# Designing an antibody Fv against ferrous iron transport protein A

How can an antibody cover a greasy surface without stranding the charges beside it? That is the problem at this site on ferrous iron transport protein A from Eubacteriales. A loop bearing proline and phenylalanine adjoins hydrophobic strands, with aspartate, arginine and lysine side chains close by.

Target sequence: MNELIRLCDLQINKTAVVAEFCAGKMTQRINDLGIVEGSEITPVFIAPFGDPVAYSVKHTLIALRRKDSRLILVRCEDDI

Starting design: VH: EVQLVESGGGLVQPGGSLRLSCAASGFTISNFYMHWVRQAPGKGLEWVASIHSGSGDISYADSVKGRFTISADTSKNTAYLQMNSLRAEDTAVYYCARGRDFTGPSEEDKKLYWGQGTLVTVSS VL: DIQMTQSPSSLSASVGDRVTITCRASQSIGDFLAWYQQKPGKAPKLLIYSASTLDSGVPSRFSGSRSGTDFTLTISSLQPEDFATYYCQQSYDTPYTFGQGTKVEIK

Predicted complex (target, then binder):
Amino acid sequence: MNELIRLCDLQINKTAVVAEFCAGKMTQRINDLGIVEGSEITPVFIAPFGDPVAYSVKHTLIALRRKDSRLILVRCEDDI
Amino acid sequence: EVQLVESGGGLVQPGGSLRLSCAASGFTISNFYMHWVRQAPGKGLEWVASIHSGSGDISYADSVKGRFTISADTSKNTAYLQMNSLRAEDTAVYYCARGRDFTGPSEEDKKLYWGQGTLVTVSS
Amino acid sequence: DIQMTQSPSSLSASVGDRVTITCRASQSIGDFLAWYQQKPGKAPKLLIYSASTLDSGVPSRFSGSRSGTDFTLTISSLQPEDFATYYCQQSYDTPYTFGQGTKVEIK
């Protein structure tokens, strides 16, 4: 079963693949950061008080706030 | 040295207003999330509001929406909490906090800092 | 709102004791959980973020863990300076709620 979850729900240090955007006009801004369909993305660091979370994308750390990361859908690799 | 100094607390009647200030030094507030967290006497901590003045991101607890306004004046390096329509349940010590900035180069930027708090008492 | 249920509400312990405090989230919050220490008349101090990562300068006797929506703070050997109130906080979604606190007192 394929799991599609919000990026903001992805467990820290778990790598997922970007699948979809629910971002509307924000999609281009997210894409300009290098976060596009097919990108591998990993949350590596969570700031106290919940914003931002640091994500690793192509060896670059990118901080995303929950208001943006909730608009990015990712697919986890499951070994079922 | 990073410091946060709250002021503006005091005694106020129900329905009244107060403005709290959080004067920051040792960093530029527009680069960080600034928070207000309150603690009623003998009770736990409650998050109230947050602002990132550089990005314009603002959020509030439901208990204060429509009554409280968080803001910042970057020229004075100061965050504010305007509290209107005060109620007895707003009685608390109000802390200002600076959130961490993970992406900054300094280890100081990666720390959470708090002020010492200012007491607001809402009583008839 | 996400509720954080913390237990126990208070405990008495001696120097050298192992202390365990738990916090349960009312829904999944991933690793968006922090632990704070607060002494009377002082602002809170961050101990642990990301459920299990010690903040800089925090002694290694503090540790945090997660199992699902259950989170644990452990002090492996209690020291005199550890008598304080401890709070968990979720930072998954607004309002960023705290647990009600656990007061650790001298036995």
């Amino acid at each position: 079963m394929n799991e599609l979850i919000r990026l903001c729900d992805l467990q820290i240090n778990k790598t997922a693949v970007v699948a979809e955007f629910c971002a509307g006009k924000m999609t281009q801004r997210i894409n300009d950061l290098g976060i596009v369909e097919g990108s591998e993305i990993t949350p590596v660091f969570i700031a106290p008080f919940g914003d931002p979370v640091a994500y690793s994308v192509k060896h670059t750390l990118i901080a995303l706030r929950r208001k943006d990361s909730r608009l990015i859908l990712v697919r986890c690799e499951d070994d079922i | 040295e990073v410091q946060l100094v709250e002021s503006g607390g005091g005694l106020v009647q129900p329905g009244g207003s107060l403005r709290l200030s959080c004067a920051a030094s040792g960093f530029t507030i527009s680069n960080f999330y600034m928070h207000w967290v309150r603690q009623a006497p003998g009770k736990g901590l409650e998050w109230v509001a947050s602002i990132h003045s550089g990005s314009g991101d603002i959020s509030y607890a439901d208990s204060v929406k429509g009554r409280f306004t968080i803001s910042a004046d970057t020229s004075k390096n100061t965050a504010y909490l305007q509290m209107n329509s005060l109620r007895a349940e707003d009685t608390a010590v109000y802390y200002c906090a600076r959130g961490r900035d993970f992406t900054g180069p300094s280890e100081e930027d990666k720390k959470l800092y708090w002020g010492q708090g200012t007491l607001v008492t809402v009583s008839s | 709102d996400i509720q954080m249920t913390q237990s126990p509400s208070s405990l008495s312990a001696s120097v050298g004791d192992r202390v365990t405090i738990t916090c349960r989230a009312s829904q999944s919050i991933g690793d968006f959980l922090a632990w704070y220490q607060q002494k009377p008349g002082k602002a809170p101090k961050l101990l642990i973020y990301s459920a299990s990562t010690l903040d800089s300068g925090v002694p290694s006797r503090f540790s945090g863990s997660r199992s699902g929506t259950d989170f644990t703070l452990t002090i492996s050997s209690l020291q005199p300076e550890d008598f304080a109130t401890y709070y968990c906080q979720q930072s998954y979604d607004t309002p960023y709620t705290f647990g009600q606190g656990t007061k650790v007192e001298i036995k």

All structures and binding effects described here are computed, and none is a laboratory measurement. Binder residues carry the label VH or VL, and unlabelled residues belong to the target. Numbering runs sequentially along each chain. Each round edits the current lead, initially the starting design, and is judged against it.

## VL CDR3 beside Arg66 and Phe49

Round 1 makes VL Tyr92Leu. The tyrosine hydrogen-bonds to Asp9 and rests against Arg66, to which its backbone also bonds. For binding to the target, is this variant an upgrade or a downgrade?

Prediction: A downgrade, so the starting design stays. The variant cannot be placed reliably on the target, leaving its contacts unknown. Leucine's lack of a ring and a hydroxyl is a possible cause.

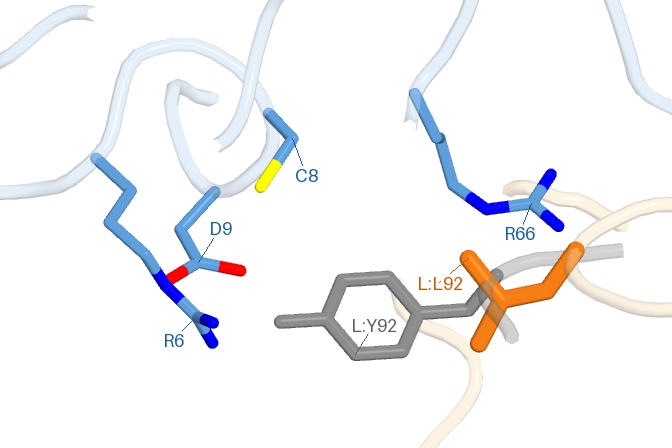
VL Tyr92Leu, with the old side chain in gray, the new one in orange, and target residues Arg6, Cys8, Asp9 and Arg66 in blue. These views use one predicted model apiece and draw its polar contacts as dashes; the description keeps to bonds found in a majority of the models.

Round 2 makes VL Ser91Asn, where the serine lies against Phe49. What does this do to the interaction?

Prediction: It loosens the interaction, and serine stays. Again there is no trustworthy model of the complex, so crowding of the target loop by the larger amide is only a guess.

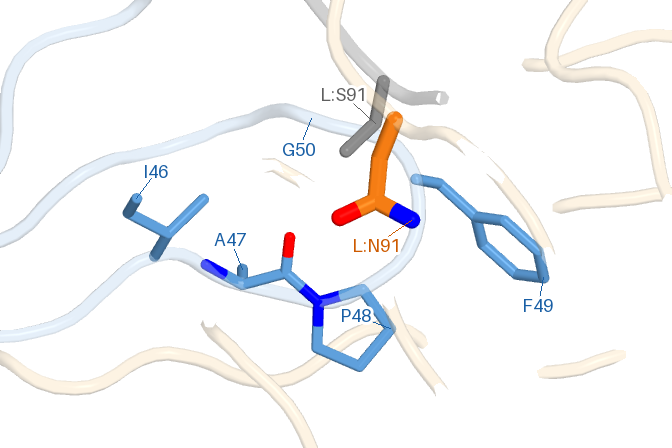
VL Ser91Asn beside target residues Ile46 through Gly50.

## The VH loops, from Pro48 to Arg65

Round 3 makes VH Arg100Met in CDR3. The arginine only grazes Ala47, Pro48 and Pro52. Does the edit weaken or strengthen binding?

Prediction: It strengthens binding greatly, and the variant becomes the current lead. Methionine settles against Pro48, although VH Asp57 loses its salt bridge to Lys67. Alanine and proline offer no countercharge to an arginine, so a flexible nonpolar side chain probably covers them at a lower cost in shed water.

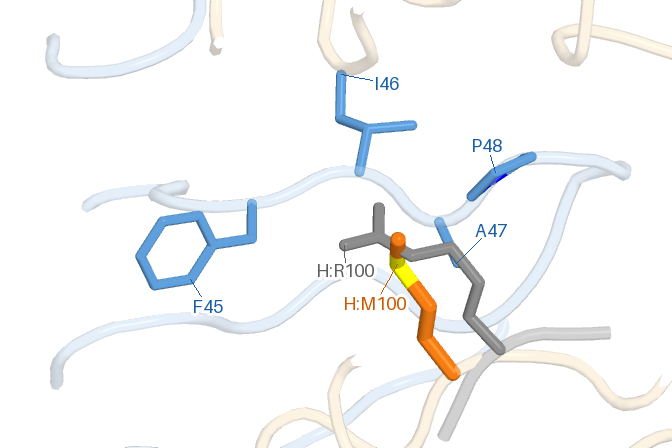
VH Arg100Met with target residues Phe45, Ile46, Ala47 and Pro48.

Round 4 makes VH Tyr33Asp in CDR1. The tyrosine leans on Asp51, Pro52 and Arg65. Is the variant an upgrade or a downgrade?

Prediction: An upgrade, and the edit is carried forward. Aspartate forms a salt bridge with Arg65, VH His52 now meets that arginine, and VH Asp57 regains its bridge to Lys67. Charge pairing at this basic edge seems to outweigh the losses, which include the hydrogen bond from VL Tyr92 to Asp9.

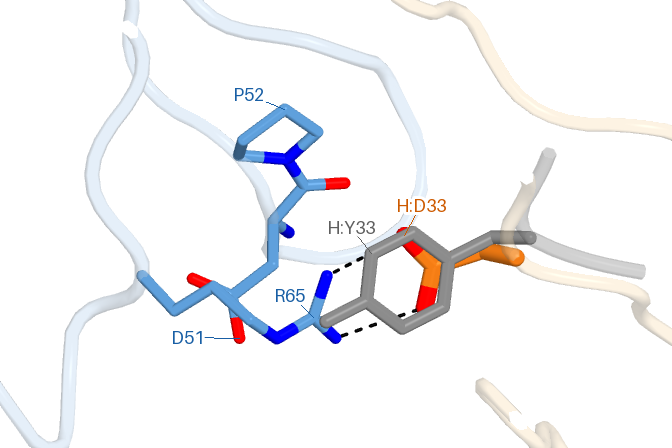
VH Tyr33Asp with target residues Asp51, Pro52 and Arg65.

Round 5 makes VH Ser55Asn + VH Thr103Ile. The serine brushes Arg65 and Lys67, while the threonine sits on Ile62 and Ala63. What does the pair do to the interaction?

Prediction: It loosens the interaction and is dropped. Asparagine only skims Arg65, and isoleucine trades Ala63 for Leu61 while keeping Ile62. Contacts are gained elsewhere, so the structure does not readily explain the decline or assign it to either edit.

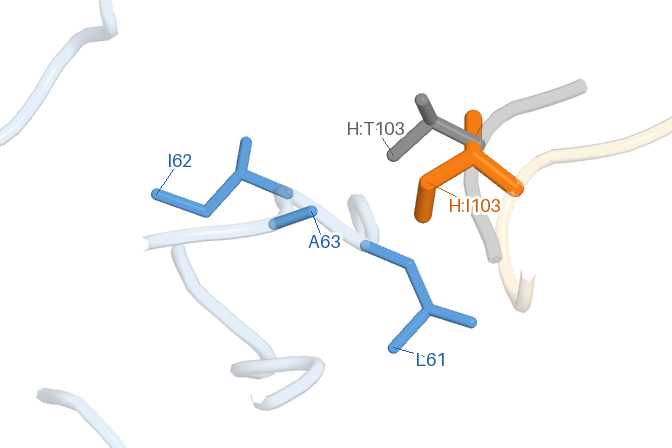
VH Thr103Ile with target residues Leu61, Ile62 and Ala63.

## The hydrophobic stretch from Phe45 to Ala54

Round 6 makes VH Phe102Trp + VL Tyr49Ile. The phenylalanine nestles among Phe45, Ile46, Ala47, Pro52 and Ala54, and the framework tyrosine covers Phe45 and Pro48. Does the pair weaken or strengthen binding?

Prediction: Neither; binding is steady and the current lead stays. Tryptophan hydrogen-bonds to the Pro52 backbone and reaches Val53 and Ala63, but leaves Ile46. Isoleucine keeps the tyrosine's partners. This patch may accept several hydrophobic shapes, or the edits may offset each other.

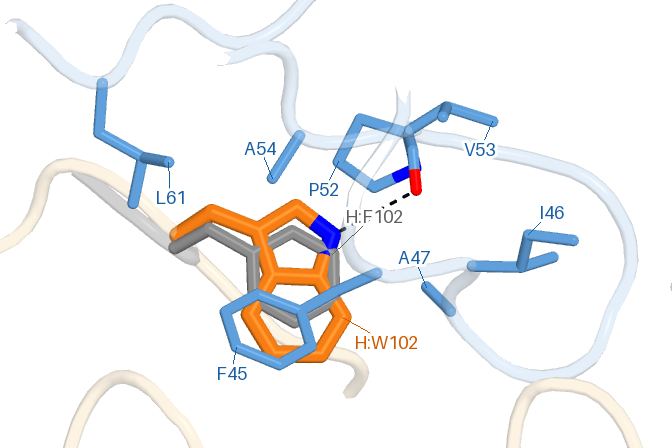
VH Phe102Trp among target residues including Phe45, Ala47, Pro52, Val53 and Ala54.

Round 7 makes VL Phe32Tyr + VL Tyr96Glu. The CDR1 phenylalanine contacts Ile46, Val53 and Arg66, and the CDR3 tyrosine contacts Phe49 and Gly50. Is this variant an upgrade or a downgrade?

Prediction: An upgrade, and both edits join the current lead. VL Tyr32 keeps the ring's contacts, adds Gly50 and hydrogen-bonds to the Cys8 backbone. VL Glu96 still touches Phe49 without forming a salt bridge to the target, while VL Ser91 gains a hydrogen bond to the Gly50 backbone. These new bonds plausibly help, but neither edit can be credited alone.

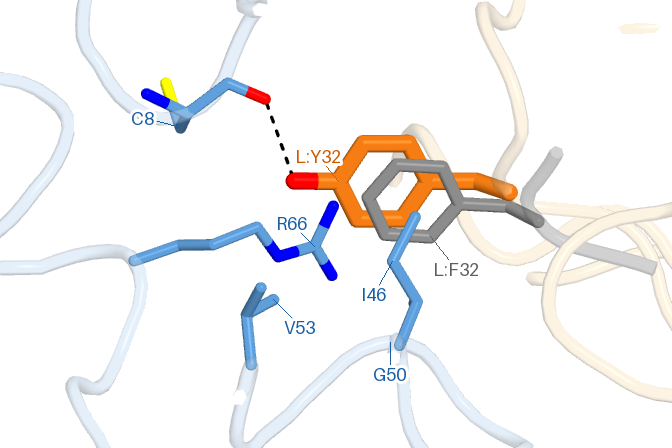
VL Phe32Tyr with target residues Cys8, Ile46, Gly50, Val53 and Arg66.

Round 8 makes VL Thr53Ser in CDR2, where the threonine rests on Phe45. What does this do to the interaction?

Prediction: Nothing notable; the interaction holds, and threonine stays. Lacking the methyl group, serine scarcely reaches Phe45, which suggests that this contact contributes little.

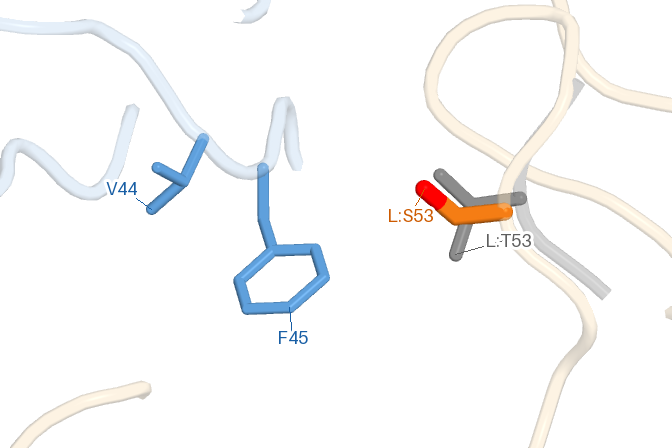
VL Thr53Ser with target residues Val44 and Phe45.

Round 9 makes VL Ser50Gly. The serine touches Ile12 and hydrogen-bonds to the Ile46 backbone. Does the edit weaken or strengthen binding?

Prediction: Neither, and the current lead is unchanged. Glycine loses the bond and almost all contact with both residues. Perhaps the bond only repays the cost of taking serine's hydroxyl out of water.

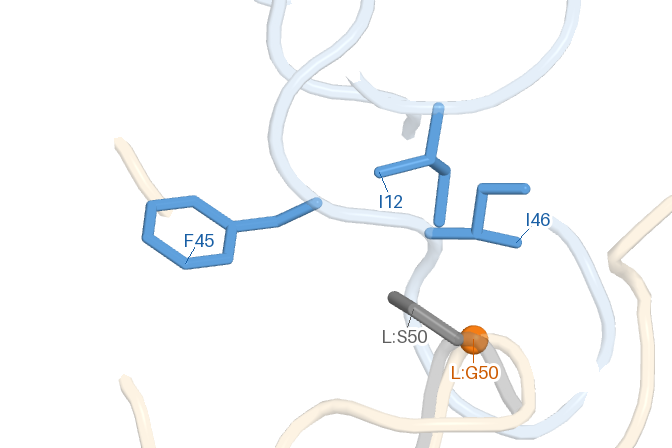
VL Ser50Gly with target residues Ile12, Phe45 and Ile46.

Round 10 makes VL Tyr32Asp. The tyrosine bonds to the Cys8 backbone and spans Ile46, Gly50, Val53 and Arg66. Is the variant an upgrade or a downgrade?

Prediction: A downgrade, so tyrosine stays. Aspartate keeps Ile46 and forms a salt bridge with Arg66, but gives up Cys8, Gly50 and Val53. The same substitution helps in round 4, yet in this more hydrophobic setting a charge pair apparently cannot replace the ring.

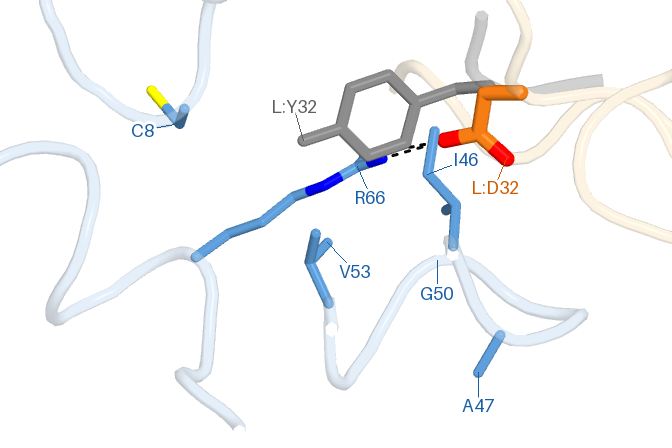
VL Tyr32Asp with target residues including Cys8, Ile46, Gly50, Val53 and Arg66.

Round 11 makes VL Gln89Leu, where the glutamine lines the pocket for Phe49. What does this do to the interaction?

Prediction: The interaction holds at about the same level, and the edit is not kept. Leucine also lies against Phe49, so a side chain of similar size seems to serve whether polar or not.

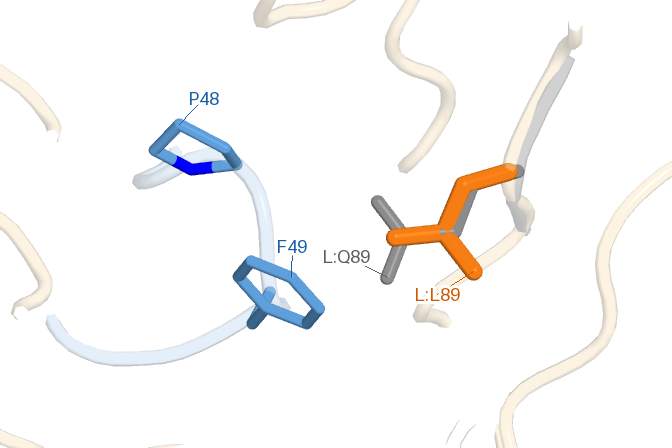
VL Gln89Leu with target residues Pro48 and Phe49.

## The flanks near Ile12 and Ile62, and the pocket between

Round 12 makes VH Thr103Leu + VL Asp31Val. The threonine touches Ile62, while the aspartate sits against Ile12 and hydrogen-bonds to its backbone. Does the pair weaken or strengthen binding?

Prediction: It weakens binding and is set aside. Leucine spreads over Leu61, Ile62 and Ala63, while valine touches Ile12 without the hydrogen bond. That loss may matter, but so may extra bulk at VH position 103, which round 5 also introduces.

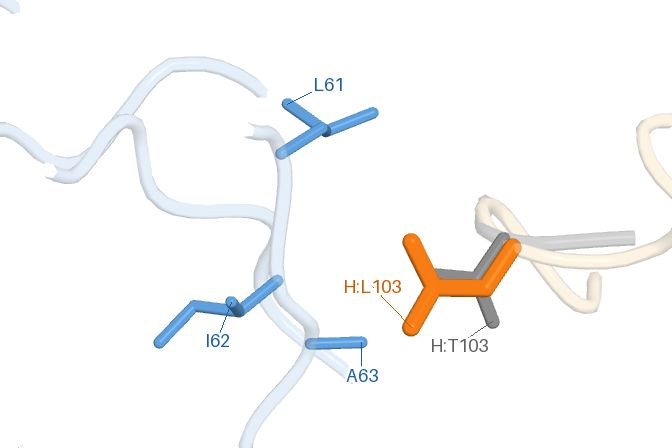
VH Thr103Leu with target residues Leu61, Ile62 and Ala63.

Round 13 makes VH Phe102Pro + VL Tyr92Phe. The phenylalanine occupies the patch described in round 6. The tyrosine now hydrogen-bonds to Arg6 and Asp9 and, through its backbone, to Arg66. Is the variant an upgrade or a downgrade?

Prediction: A downgrade, and neither edit is kept. Proline no longer reaches Ile46 or Ala47. VL Phe92 retains the backbone bond but has no hydroxyl for Arg6 and Asp9. Either loss could be responsible.

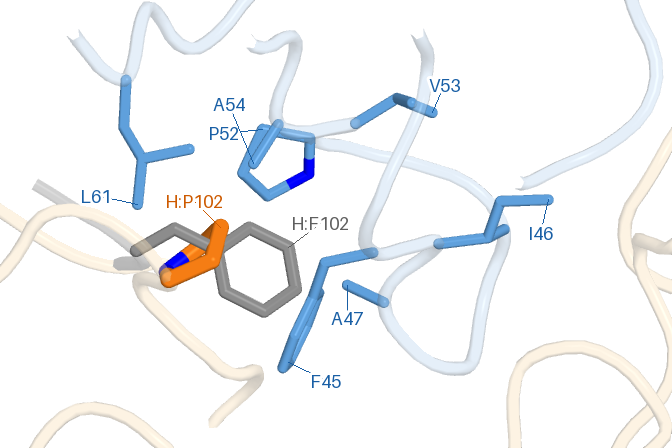
VH Phe102Pro among target residues including Phe45, Ile46, Ala47, Pro52 and Ala54.

Round 14 makes VL Tyr32Ile + VL Tyr92Glu. The first tyrosine links Cys8 with the surface around Ile46, and the second bonds to Arg6, Asp9 and Arg66. What does the pair do to the interaction?

Prediction: It loosens the interaction, so both tyrosines stay. Isoleucine retains only Ile46. Glutamate gains a salt bridge to Arg66 but lacks the bonds to Arg6 and Asp9. As in round 10, pairing with Arg66 appears too little to offset what is removed.

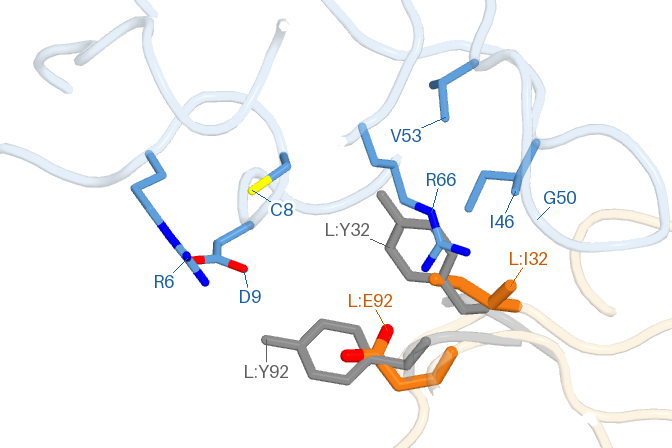
VL Tyr32Ile + VL Tyr92Glu with target residues including Arg6, Cys8, Asp9, Ile46 and Arg66.

Round 15 makes VL Ser50Arg + VL Glu96Ile. The serine meets Ile12 and bonds to the Ile46 backbone, and the glutamate borders Phe49. Does the pair weaken or strengthen binding?

Prediction: It weakens binding sharply and is discarded. Arginine stretches along Ile12, Val44 and Ile46, bonding to the Val44 backbone instead, and isoleucine still meets Phe49. Elsewhere, VL Asp31 loses its bond to Ile12, VH Met100 leaves Ala47 and VH Phe102 leaves Pro52. A broader shift in fit may be at work, caused by either edit or both.

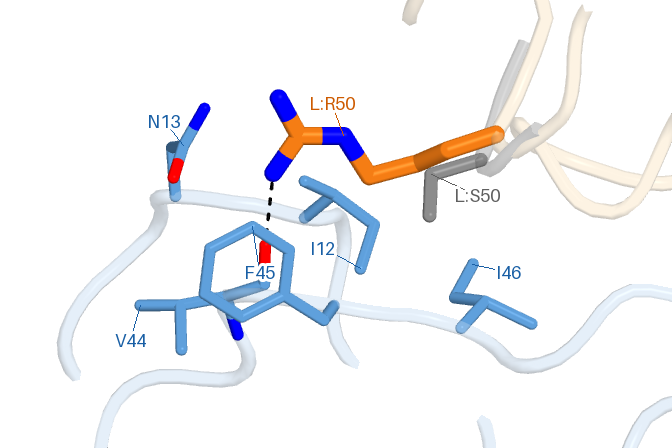
VL Ser50Arg with target residues Ile12, Asn13, Val44, Phe45 and Ile46.

Round 16 makes VH His35Ile + VL Asp31Thr. The histidine lines the Phe49 pocket, and the aspartate touches Ile12 and bonds to its backbone. Is the variant an upgrade or a downgrade?

Prediction: A large downgrade, and the current lead stays. Both new side chains touch the same partners, but the Ile12 hydrogen bond disappears, as does the one from VL Tyr92 to Arg6. Round 12 loses these too with a milder result, so a reshaped pocket may add to the cost, though the contacts do not establish this.

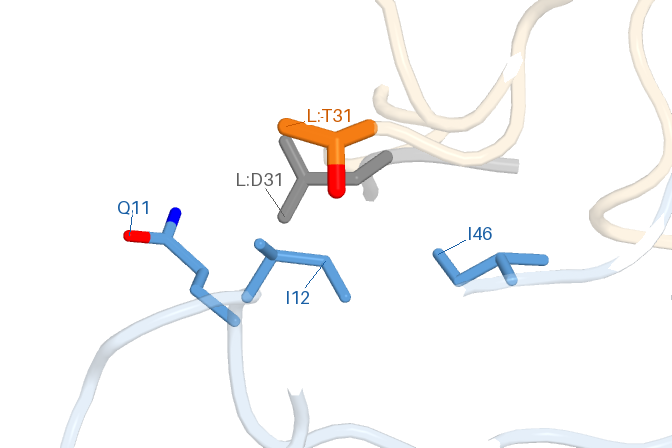
VL Asp31Thr with target residues Gln11, Ile12 and Ile46.

## The whole interface

The best design is the one from round 7, carrying VH Tyr33Asp + VH Arg100Met + VL Phe32Tyr + VL Tyr96Glu. It is predicted to bind far better than the starting design, with a confidently modelled interface.

Final design: VH: EVQLVESGGGLVQPGGSLRLSCAASGFTISNFDMHWVRQAPGKGLEWVASIHSGSGDISYADSVKGRFTISADTSKNTAYLQMNSLRAEDTAVYYCARGMDFTGPSEEDKKLYWGQGTLVTVSS VL: DIQMTQSPSSLSASVGDRVTITCRASQSIGDYLAWYQQKPGKAPKLLIYSASTLDSGVPSRFSGSRSGTDFTLTISSLQPEDFATYYCQQSYDTPETFGQGTKVEIK

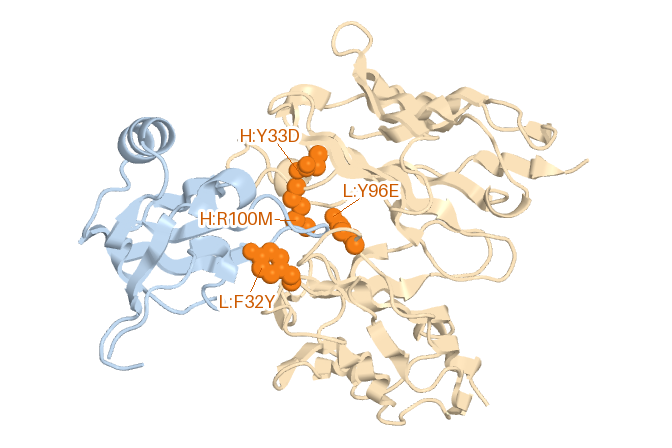
The final complex, with the target in pale blue, the binder in pale orange and side chains that differ from the start as orange spheres.

At the centre, the predictions favor enclosing Phe49 between the chains, in a pocket that includes VH His35, VH Val37, VH Trp47 and a small VL Ser91. The adjoining surface suits nonpolar side chains, with VH Met100 over Ala47 and Pro48 and an aromatic ring at VH position 102. At the edges, the models favor VH Asp33 and VH Asp57 facing Arg65 and Lys67, and hydrogen bonds from VL Asp31, VL Tyr32 and VL Tyr92. VL positions 50, 53 and 89 tolerate the modest single edits tried.

The predictions argue against arginine at VH position 100, asparagine at VL position 91, and giving up VL Tyr32 or VL Tyr92, even for a salt bridge to Arg66. Less certainly, because the evidence comes from paired edits, they also favor keeping VH His35, VL Asp31 and VL Glu96, and avoiding bulkier side chains at VH position 103 and VL position 50.